# Refining a Nanobody Against the Helical Face of a Dihydroneopterin Aldolase

The target is 7,8-dihydroneopterin aldolase from an actinobacterium, an enzyme of folate biosynthesis. The binder is a nanobody, a single antibody domain that reads its target through three loops, CDR1, CDR2 and CDR3. Every structure and every outcome described here comes from a structure prediction model; nothing has been measured in an assay. Residues are numbered sequentially along each chain.

Target sequence: MSGVADRIALTGLRARGFHGVFPEERRDGQDFVTDVVVHLDVAPAAATDDLSLTVNYAEVAGAVLEVVTGEPVDLIETVAERIARSVLDSQPVAAAVDVTVHKPGAPIEADFADVAVTVSRSRP

Starting design: QVQLVESGGGLVQAGGSLRLSCAASGRTDILFITGWFRQAPGKEREFVAAIGRYTGSAYYADSVKGRFTISRDNAKNTVYLQMNSLKPEDTAVYYCAAPLLGVSLRHPEDAAYWGQGTQVTVSS

Structure prediction before any mutation:
């Protein structure tokens, strides 16, 4: 719903994973960095100091770590998609989620700082 | 600081079933993946299956796919391995294992915590 203005962010979650199309990526692994922004209305939780009315950020962090360290996939788009689905499935207060997956070690023959994908997903 | 305790091993005829349990205690807040390895006489420990605490995603060694099912009861901090269609080749000591947070569980060296093991013997 486009009416929500508040957000909760988990920034810079680092873990080693084996995602990628190249054999060396699948063999050696690399660091992935994930940012998650959950869109919600925080006012109900703040009004009552009630943990059940907000995002469980420990669960979000856990889901990120499980996907990044889990079964390898080819694309960081897939990694980001799976994280976004997990957050929406497990966090009922979330209206929407933005997931950014950074792959700073991507094997590209160029001098660059980072490669990243952002997916944005909301409830139907 | 985490303790893993296996149970449910025993003697079973080929084609039979057993269900193993792995109960976690202590600092269970640091667990995100729990899984099983096994060691047959004269062989090295090999991966069997693992499951994520937060996503519930499971993955299996090829040799057990379709026959074994890993599951988790988060309220009891317990992971189960349902072993069906058992073969004599499944005879081994089965170990529950978990890595440090953010570390994949695929090889014995990935595990930071080990149970004491439970013997499974499959007779022909």
């Amino acid at each position: 719903m486009s009416g929500v203005a508040d957000r909760i962010a988990l920034t810079g979650l680092r873990a080693r994973g084996f995602h990628g199309v190249f054999p060396e990526e699948r063999r050696d692994g690399q660091d992935f960095v994930t940012d998650v922004v959950v869109h919600l209305d925080v006012a109900p939780a703040a009004a009552t100091d009630d943990l059940s009315l907000t995002v469980n950020y420990a669960e979000v962090a856990g889901a990120v770590l499980e996907v990044v360290t889990g079964e390898p996939v080819d694309l960081i788009e897939t990694v980001a998609e799976r994280i976004a689905r997990s957050v929406l499935d497990s966090q009922p207060v979330a209206a929407a989620v933005d997931v950014t997956v950074h792959k700073p070690g991507a094997p590209i023959e160029a001098d660059f700082a980072d490669v990243a994908v952002t997916v944005s997903r909301s409830r139907p | 600081q985490v303790q893993l305790v296996e149970s449910g091993g025993g003697l079973v005829q080929a084609g039979g079933s057993l269900r193993l349990s792995c109960a976690a205690s202590g600092r269970t807040d640091i667990l995100f993946i729990t899984g099983w390895f096994r060691q047959a006489p004269g062989k090295e420990r090999e991966f069997v299956a693992a499951i994520g605490r937060y996503t519930g995603s499971a993955y299996y060694a090829d040799s057990v796919k379709g026959r074994f099912t890993i599951s988790r009861d988060n309220a009891k901090n317990t992971v189960y391995l349902q072993m069906n269609s058992l073969k004599p080749e499944d005879t081994a000591v089965y170990y529950c294992a978990a890595p440090l947070l953010g570390v994949s569980l695929r090889h014995p060296e990935d595990a930071a915590y080990w149970g004491q093991g439970t013997q499974v013997t499959v007779s022909s």

In its modelled pose, the starting design sits on a helical stretch of the target running from Ala58 to Thr69, and reaches the loop just after it, Gly70 to Pro72. CDR2 lies along the helix. Its Tyr54 rests against the target's Glu59, Gly62, Ala63 and Glu66, and Thr55 covers Ala63 and Glu66. The backbones of Arg53, Tyr54 and Thr55 all hydrogen-bond to Glu66, which makes that acid the hub of the site. From CDR1, Phe32 lies over the target's Leu65, Glu66 and Thr69. From CDR3, Leu101 meets Leu65, while the side chains of Ser104 and Arg106 hydrogen-bond to the backbone of Thr69 and Gly70. This design is the first reference, and each round changes the current reference.

## Round 1: R53S

Arg53, in CDR2, becomes serine. In the reference its recorded contact is a hydrogen bond from its own backbone to the target's Glu66, with no lasting contact from the long, charged side chain. The mutation is predicted to be damaging, and the reference stays. The model no longer settles on a clear placement for Ser53. Since serine also has a backbone able to make that bond, the contacts alone do not explain the loss.

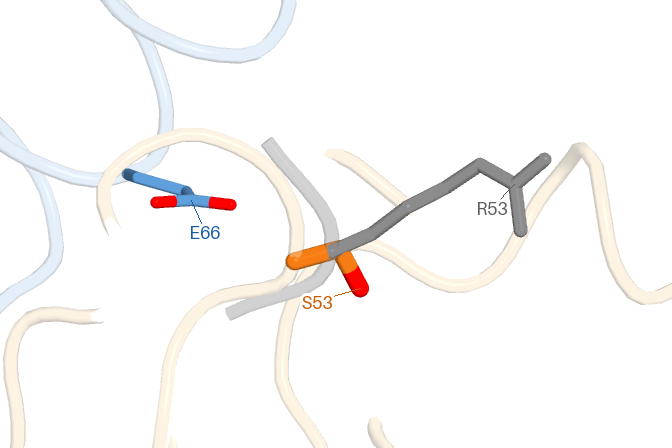
Close-up of R53S, with the old side chain in gray, the new one in orange and the target's Glu66 in blue. These views use one predicted model apiece and draw its polar contacts as dashes; the text follows the consensus of the predictions, so the two can differ.

## Round 2: G102W

Gly102, in CDR3, becomes tryptophan. The glycine only grazes the target, near Ala15, Arg16, Leu65 and Thr69. Swapping it for the largest side chain is predicted to be damaging, so the reference is unchanged. Trp102 does find a surface, covering the target's Ala61, Gly62 and Leu65, and the binder's Gly56 gains a backbone hydrogen bond to Glu66. In exchange, Leu101 loses its contact with Leu65, and Ser104 loses its bond to the backbone of Thr69. Probably the bulky ring displaces neighbors that were already well placed.

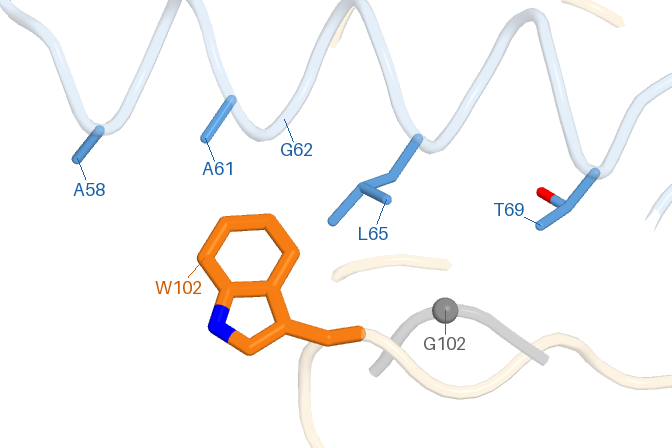
Close-up of G102W, with the target's Ala58, Ala61, Gly62, Leu65 and Thr69.

## Round 3: Y59N and G102N

Two residues become asparagine together: Tyr59, at the end of CDR2, which lightly touches the target's Glu71, and Gly102, which brushes the surface around Leu65 and Thr69. The pair is predicted to be severely damaging, and the reference holds. Neither asparagine is placed with confidence, so there are no new contacts to interpret. Asparagine is smaller than tyrosine and lacks its ring, which may matter at position 59, but the two effects cannot be separated here.

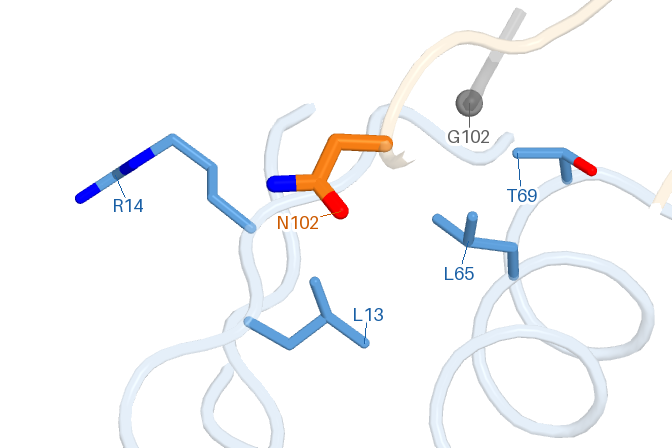
Close-up of G102N, with the target's Leu13, Arg14, Leu65 and Thr69.

## Round 4: G52D and L101G

Gly52, in CDR2, becomes aspartate, and Leu101, in CDR3, becomes glycine. The first lies close to the target's Glu66 with only slight contact; the second presses its nonpolar side chain on Leu65. Together they are predicted to be severely damaging, and the reference is kept. The model gives no dependable position for either new residue. An added negative charge near Glu66 and a lost nonpolar side chain are both plausible causes, and this round cannot choose between them.

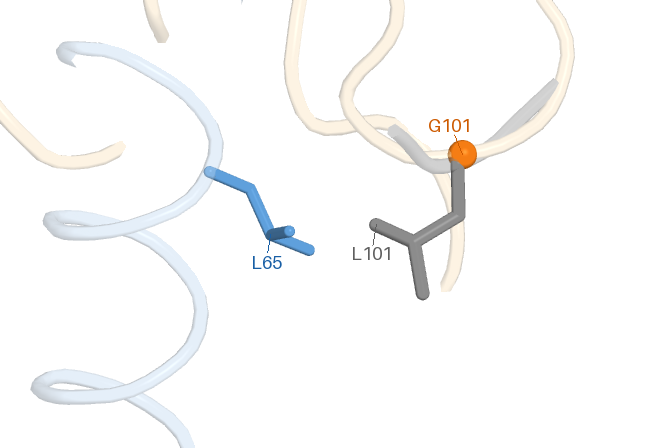
Close-up of L101G, laid onto the earlier design's pose, with the target's Leu65.

## Round 5: Y54E and G56S

Tyr54 becomes glutamate and Gly56, two residues along in CDR2, becomes serine. Tyr54 covers the target's Glu59, Gly62, Ala63 and Glu66 and bonds to Glu66 through its backbone; Gly56 merely skims Glu66. This combination is predicted to be severely damaging, leaving the reference in place. Contacts for both replacements are too uncertain to read. The loss of the broad aromatic ring is a likely contributor, though the change at Gly56 may also share the blame.

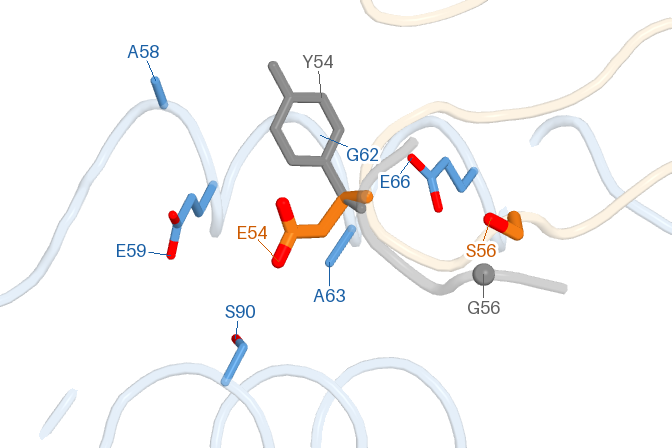
Close-up of Y54E and G56S, with the target's Ala58, Glu59, Gly62, Ala63, Glu66 and Ser90.

## Round 6: T55S

Thr55 becomes serine, a change that removes a single methyl group and keeps the hydroxyl. The threonine lies against the target's Ala63 and Glu66 and hydrogen-bonds to Glu66 through both backbone and side chain. Small as it looks, the mutation is predicted to be severely damaging, and the reference does not move. Ser55 has no reliable modelled position. The missing methyl suggests that nonpolar contact counts here, although so large a drop is more than the contacts readily explain.

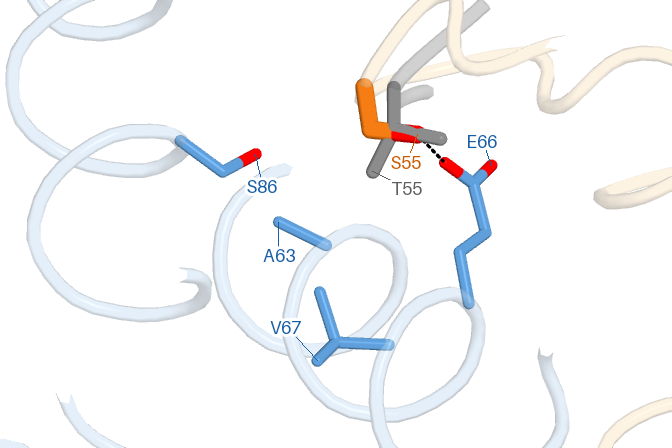
Close-up of T55S, with the target's Ala63, Glu66, Val67 and Ser86.

## Round 7: R53T

Arg53 is changed again, this time to threonine. As before, what it offers the target is a backbone hydrogen bond to Glu66. The mutation is predicted to be severely damaging, a heavier loss than serine brings at the same position, and the reference survives. Thr53 cannot be placed confidently. Two short, uncharged side chains now fail here in the predictions, which hints that the arginine side chain matters, but its recorded contacts do not show how.

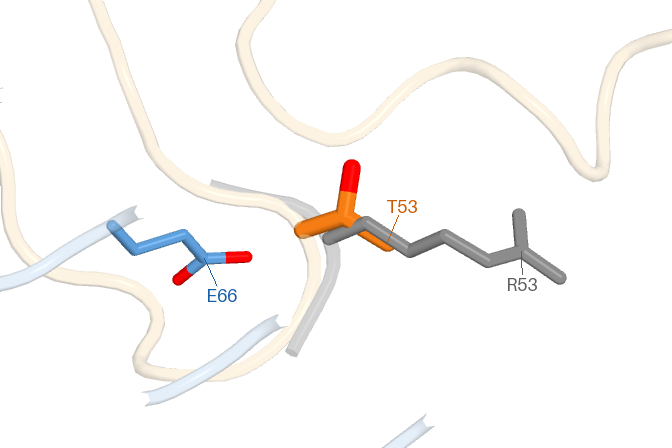
Close-up of R53T, with the target's Glu66.

## Round 8: Y59K and S104N

Tyr59, which lightly touches the target's Glu71, becomes lysine, and Ser104 becomes asparagine. Ser104 lies against Thr69, and its side chain hydrogen-bonds to that residue's backbone. The pair is predicted to be severely damaging, so the reference remains. Neither new residue has a trustworthy pose. Lysine could in principle attract the acidic Glu71, yet any such benefit does not rescue the pair; the larger asparagine may fit poorly where serine sat, but the two changes are not separated.

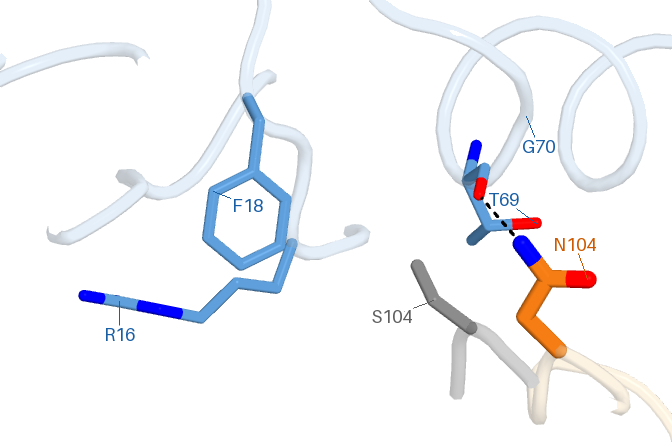
Close-up of S104N, with the target's Arg16, Phe18, Thr69 and Gly70.

## Round 9: F32T and L101W

Phe32, in CDR1, becomes threonine while Leu101, in CDR3, becomes tryptophan. The phenylalanine covers the target's Leu65, Glu66 and Thr69; the leucine meets Leu65. This exchange is predicted to be tolerated, with the design ranking about level with the reference, which is retained. Thr32 keeps only Glu66, whereas Trp101 spreads over Ala61, Gly62 and Leu65. Elsewhere, Thr55 loses Ala63 and Arg106 loses its bond to the backbone of Gly70. The nonpolar surface gained in CDR3 may roughly offset these losses.

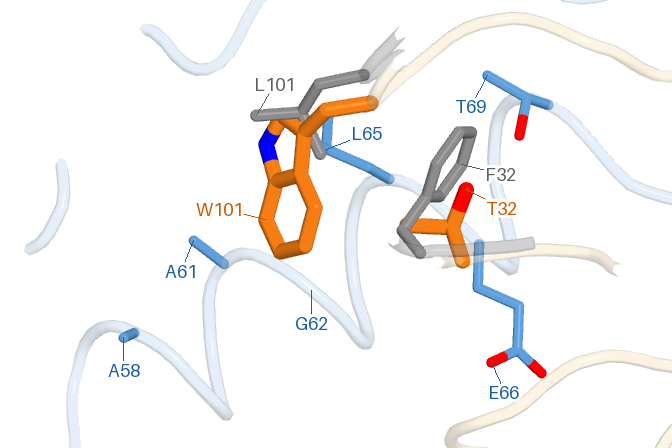
Close-up of F32T and L101W, with the target's Ala58, Ala61, Gly62, Leu65, Glu66 and Thr69.

## Round 10: Y54R

Tyr54, the CDR2 residue resting on Glu59, Gly62, Ala63 and Glu66 of the target, becomes arginine. The outcome is predicted to be severely damaging, and the reference stands. The model does not commit to a position for Arg54. A positive charge facing two glutamates might seem attractive, so its failure suggests that charge does not replace the aromatic surface lost with the tyrosine.

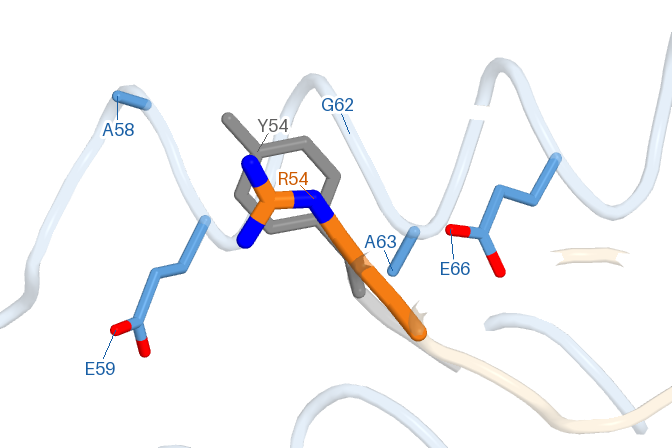
Close-up of Y54R, with the target's Ala58, Glu59, Gly62, Ala63 and Glu66.

## Round 11: G52M

Gly52, which has only marginal contact with the target's Glu66, becomes methionine. Unlike the earlier aspartate, this replacement is uncharged, and it comes alone. It is predicted to be severely damaging, and the reference is not replaced. No confident contacts can be assigned to Met52. The likeliest reading is that there is little room for a side chain at this position.

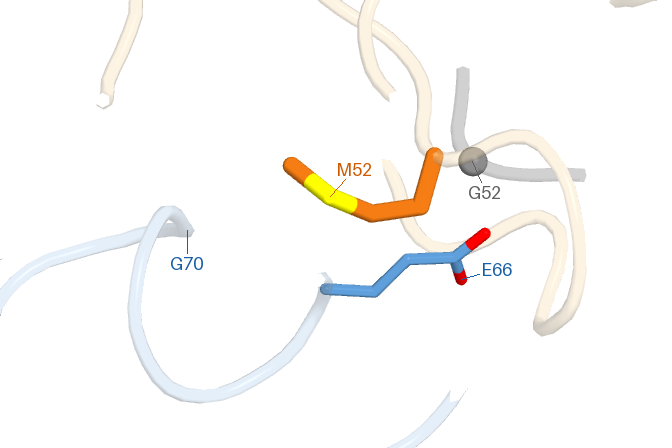
Close-up of G52M, with the target's Glu66 and Gly70.

## Round 12: Y54N

Tyr54 becomes asparagine, which is polar like the tyrosine's hydroxyl but much smaller and without a ring. The tyrosine's contacts are those already described, with Glu59, Gly62, Ala63 and Glu66. Again the mutation is predicted to be severely damaging, and the reference is unaltered. Asn54 is left without a clear pose. Acidic, basic and neutral replacements have now all fared badly, and what they share is the loss of the aromatic ring.

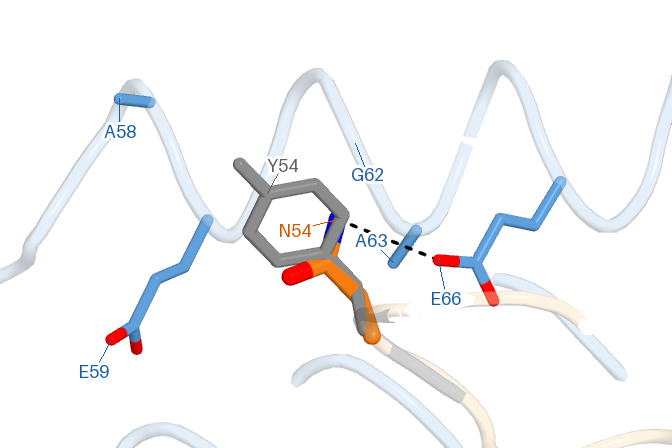
Close-up of Y54N, with the target's Ala58, Glu59, Gly62, Ala63 and Glu66.

## Round 13: T55L and Y59W

Thr55 becomes leucine and Tyr59 becomes tryptophan. The threonine touches the target's Ala63 and Glu66, with backbone and side-chain hydrogen bonds to Glu66; the tyrosine has slight contact with Glu71. The pair is predicted to be advantageous, and both mutations are carried into a new reference. Leu55 keeps the packing and the backbone bond but gives up the side-chain bond. Trp59 now covers Gly70 and Glu71. Ile33 also reaches Thr69, and Gly56 and Ser57 add backbone bonds to Glu66, while Phe32 loses its contact with that residue. Greater nonpolar and aromatic surface probably helps, though the pair shares the credit.

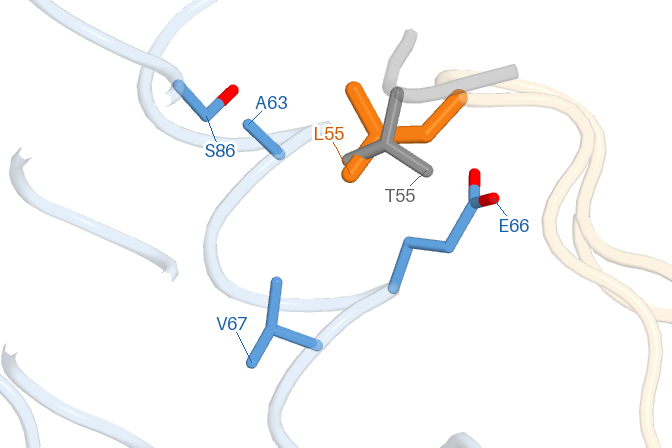
Close-up of T55L, with the target's Ala63, Glu66, Val67 and Ser86.

## Round 14: I33R

Ile33, in CDR1, becomes arginine. In the new reference the isoleucine rests on the target's Thr69. The mutation is predicted to be strongly advantageous, and it joins T55L and Y59W in the reference. Arg33's side chain hydrogen-bonds to the backbone of Glu66 and Thr69 and to the side chain of Thr69. Phe32 regains Glu66, and Trp59 extends to Pro72. There are costs: Gly102 loses a backbone bond with the target's Arg16, and His107 loses both its contact with Phe18 and its bond to the backbone of Arg27. The long, polar side chain probably suits the exposed polar groups at this end of the helix.

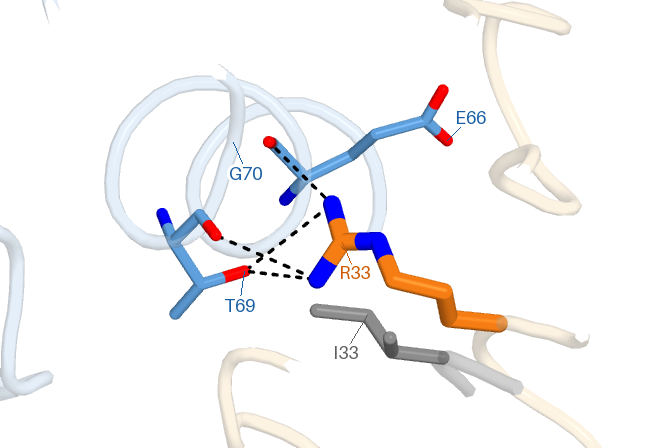
Close-up of I33R, with the target's Glu66, Thr69 and Gly70.

## Round 15: H107F

His107, in CDR3, becomes phenylalanine. In the current reference the histidine has no steady contact with the target. The replacement is predicted to be advantageous and is carried forward with the three earlier mutations. Phe107 settles against the target's Phe18. A nonpolar aromatic side chain is a natural partner for another one, which likely accounts for the gain.

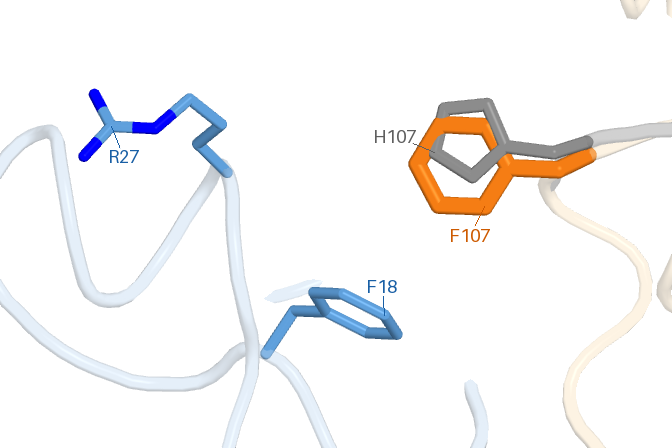
Close-up of H107F, with the target's Phe18 and Arg27.

## Round 16: L101V

Leu101, still resting on the target's Leu65, becomes valine. This shortening is predicted to be tolerated, ranking about equal to the reference, and it is not adopted. Val101 makes only faint contact with Leu65. Both side chains are nonpolar, and the small difference in size appears to matter little here.

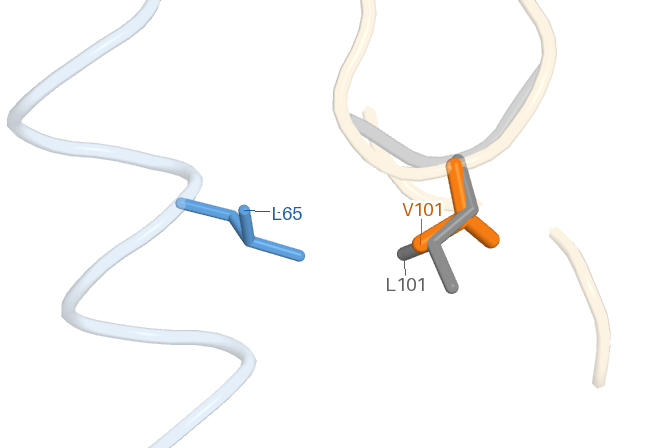
Close-up of L101V, with the target's Leu65.

## The final design

The best design overall is the reference from round 15, carrying T55L, Y59W, I33R and H107F. It is predicted to be far better than the starting design, with a confidently modelled interface.

Final design: QVQLVESGGGLVQAGGSLRLSCAASGRTDILFRTGWFRQAPGKEREFVAAIGRYLGSAWYADSVKGRFTISRDNAKNTVYLQMNSLKPEDTAVYYCAAPLLGVSLRFPEDAAYWGQGTQVTVSS

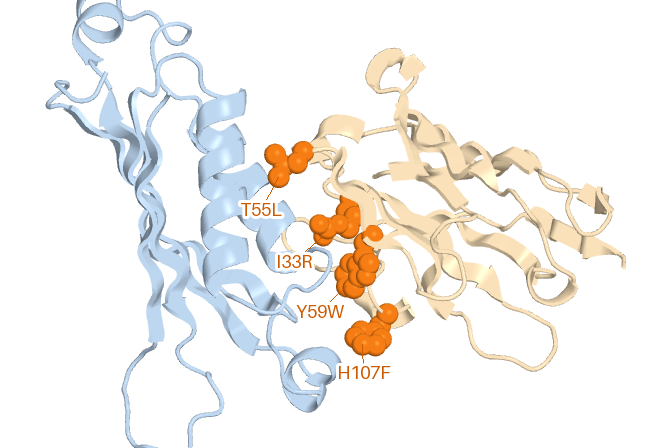
The whole final complex, with the target in pale blue, the binder in pale orange and the side chains that differ from the start as orange spheres.

## What this target wants from a binder

The predictions favor a CDR2 that lies along the target's helix and gathers around Glu66. In the final model, the backbones of residues 53 to 57 all bond to that acid. Position 54 calls for an aromatic side chain: tyrosine covers Glu59 and Gly62, and no tested substitute is predicted to hold, whatever its charge. Position 55 favors nonpolar bulk against Ala63, since serine is severely damaging and leucine appears in an advantageous pair. Position 59 seems to want a broad aromatic, with tryptophan reaching Gly70, Glu71 and Pro72, though it was only ever tested alongside other changes.

Arginine at position 33 offers the clearest single gain, bonding to Glu66 and Thr69 at the end of the helix. Phenylalanine at 107 gives the target's Phe18 an aromatic partner. Position 101 needs only modest nonpolar contact with Leu65: valine is tolerated, as is tryptophan when paired with F32T. Serine at 104 is worth keeping for its bond to Thr69, although its one replacement came with a second mutation.

The predictions advise against adding a side chain at Gly52, or a bulky one at Gly102. They also favor keeping Arg53, for reasons the contacts leave open.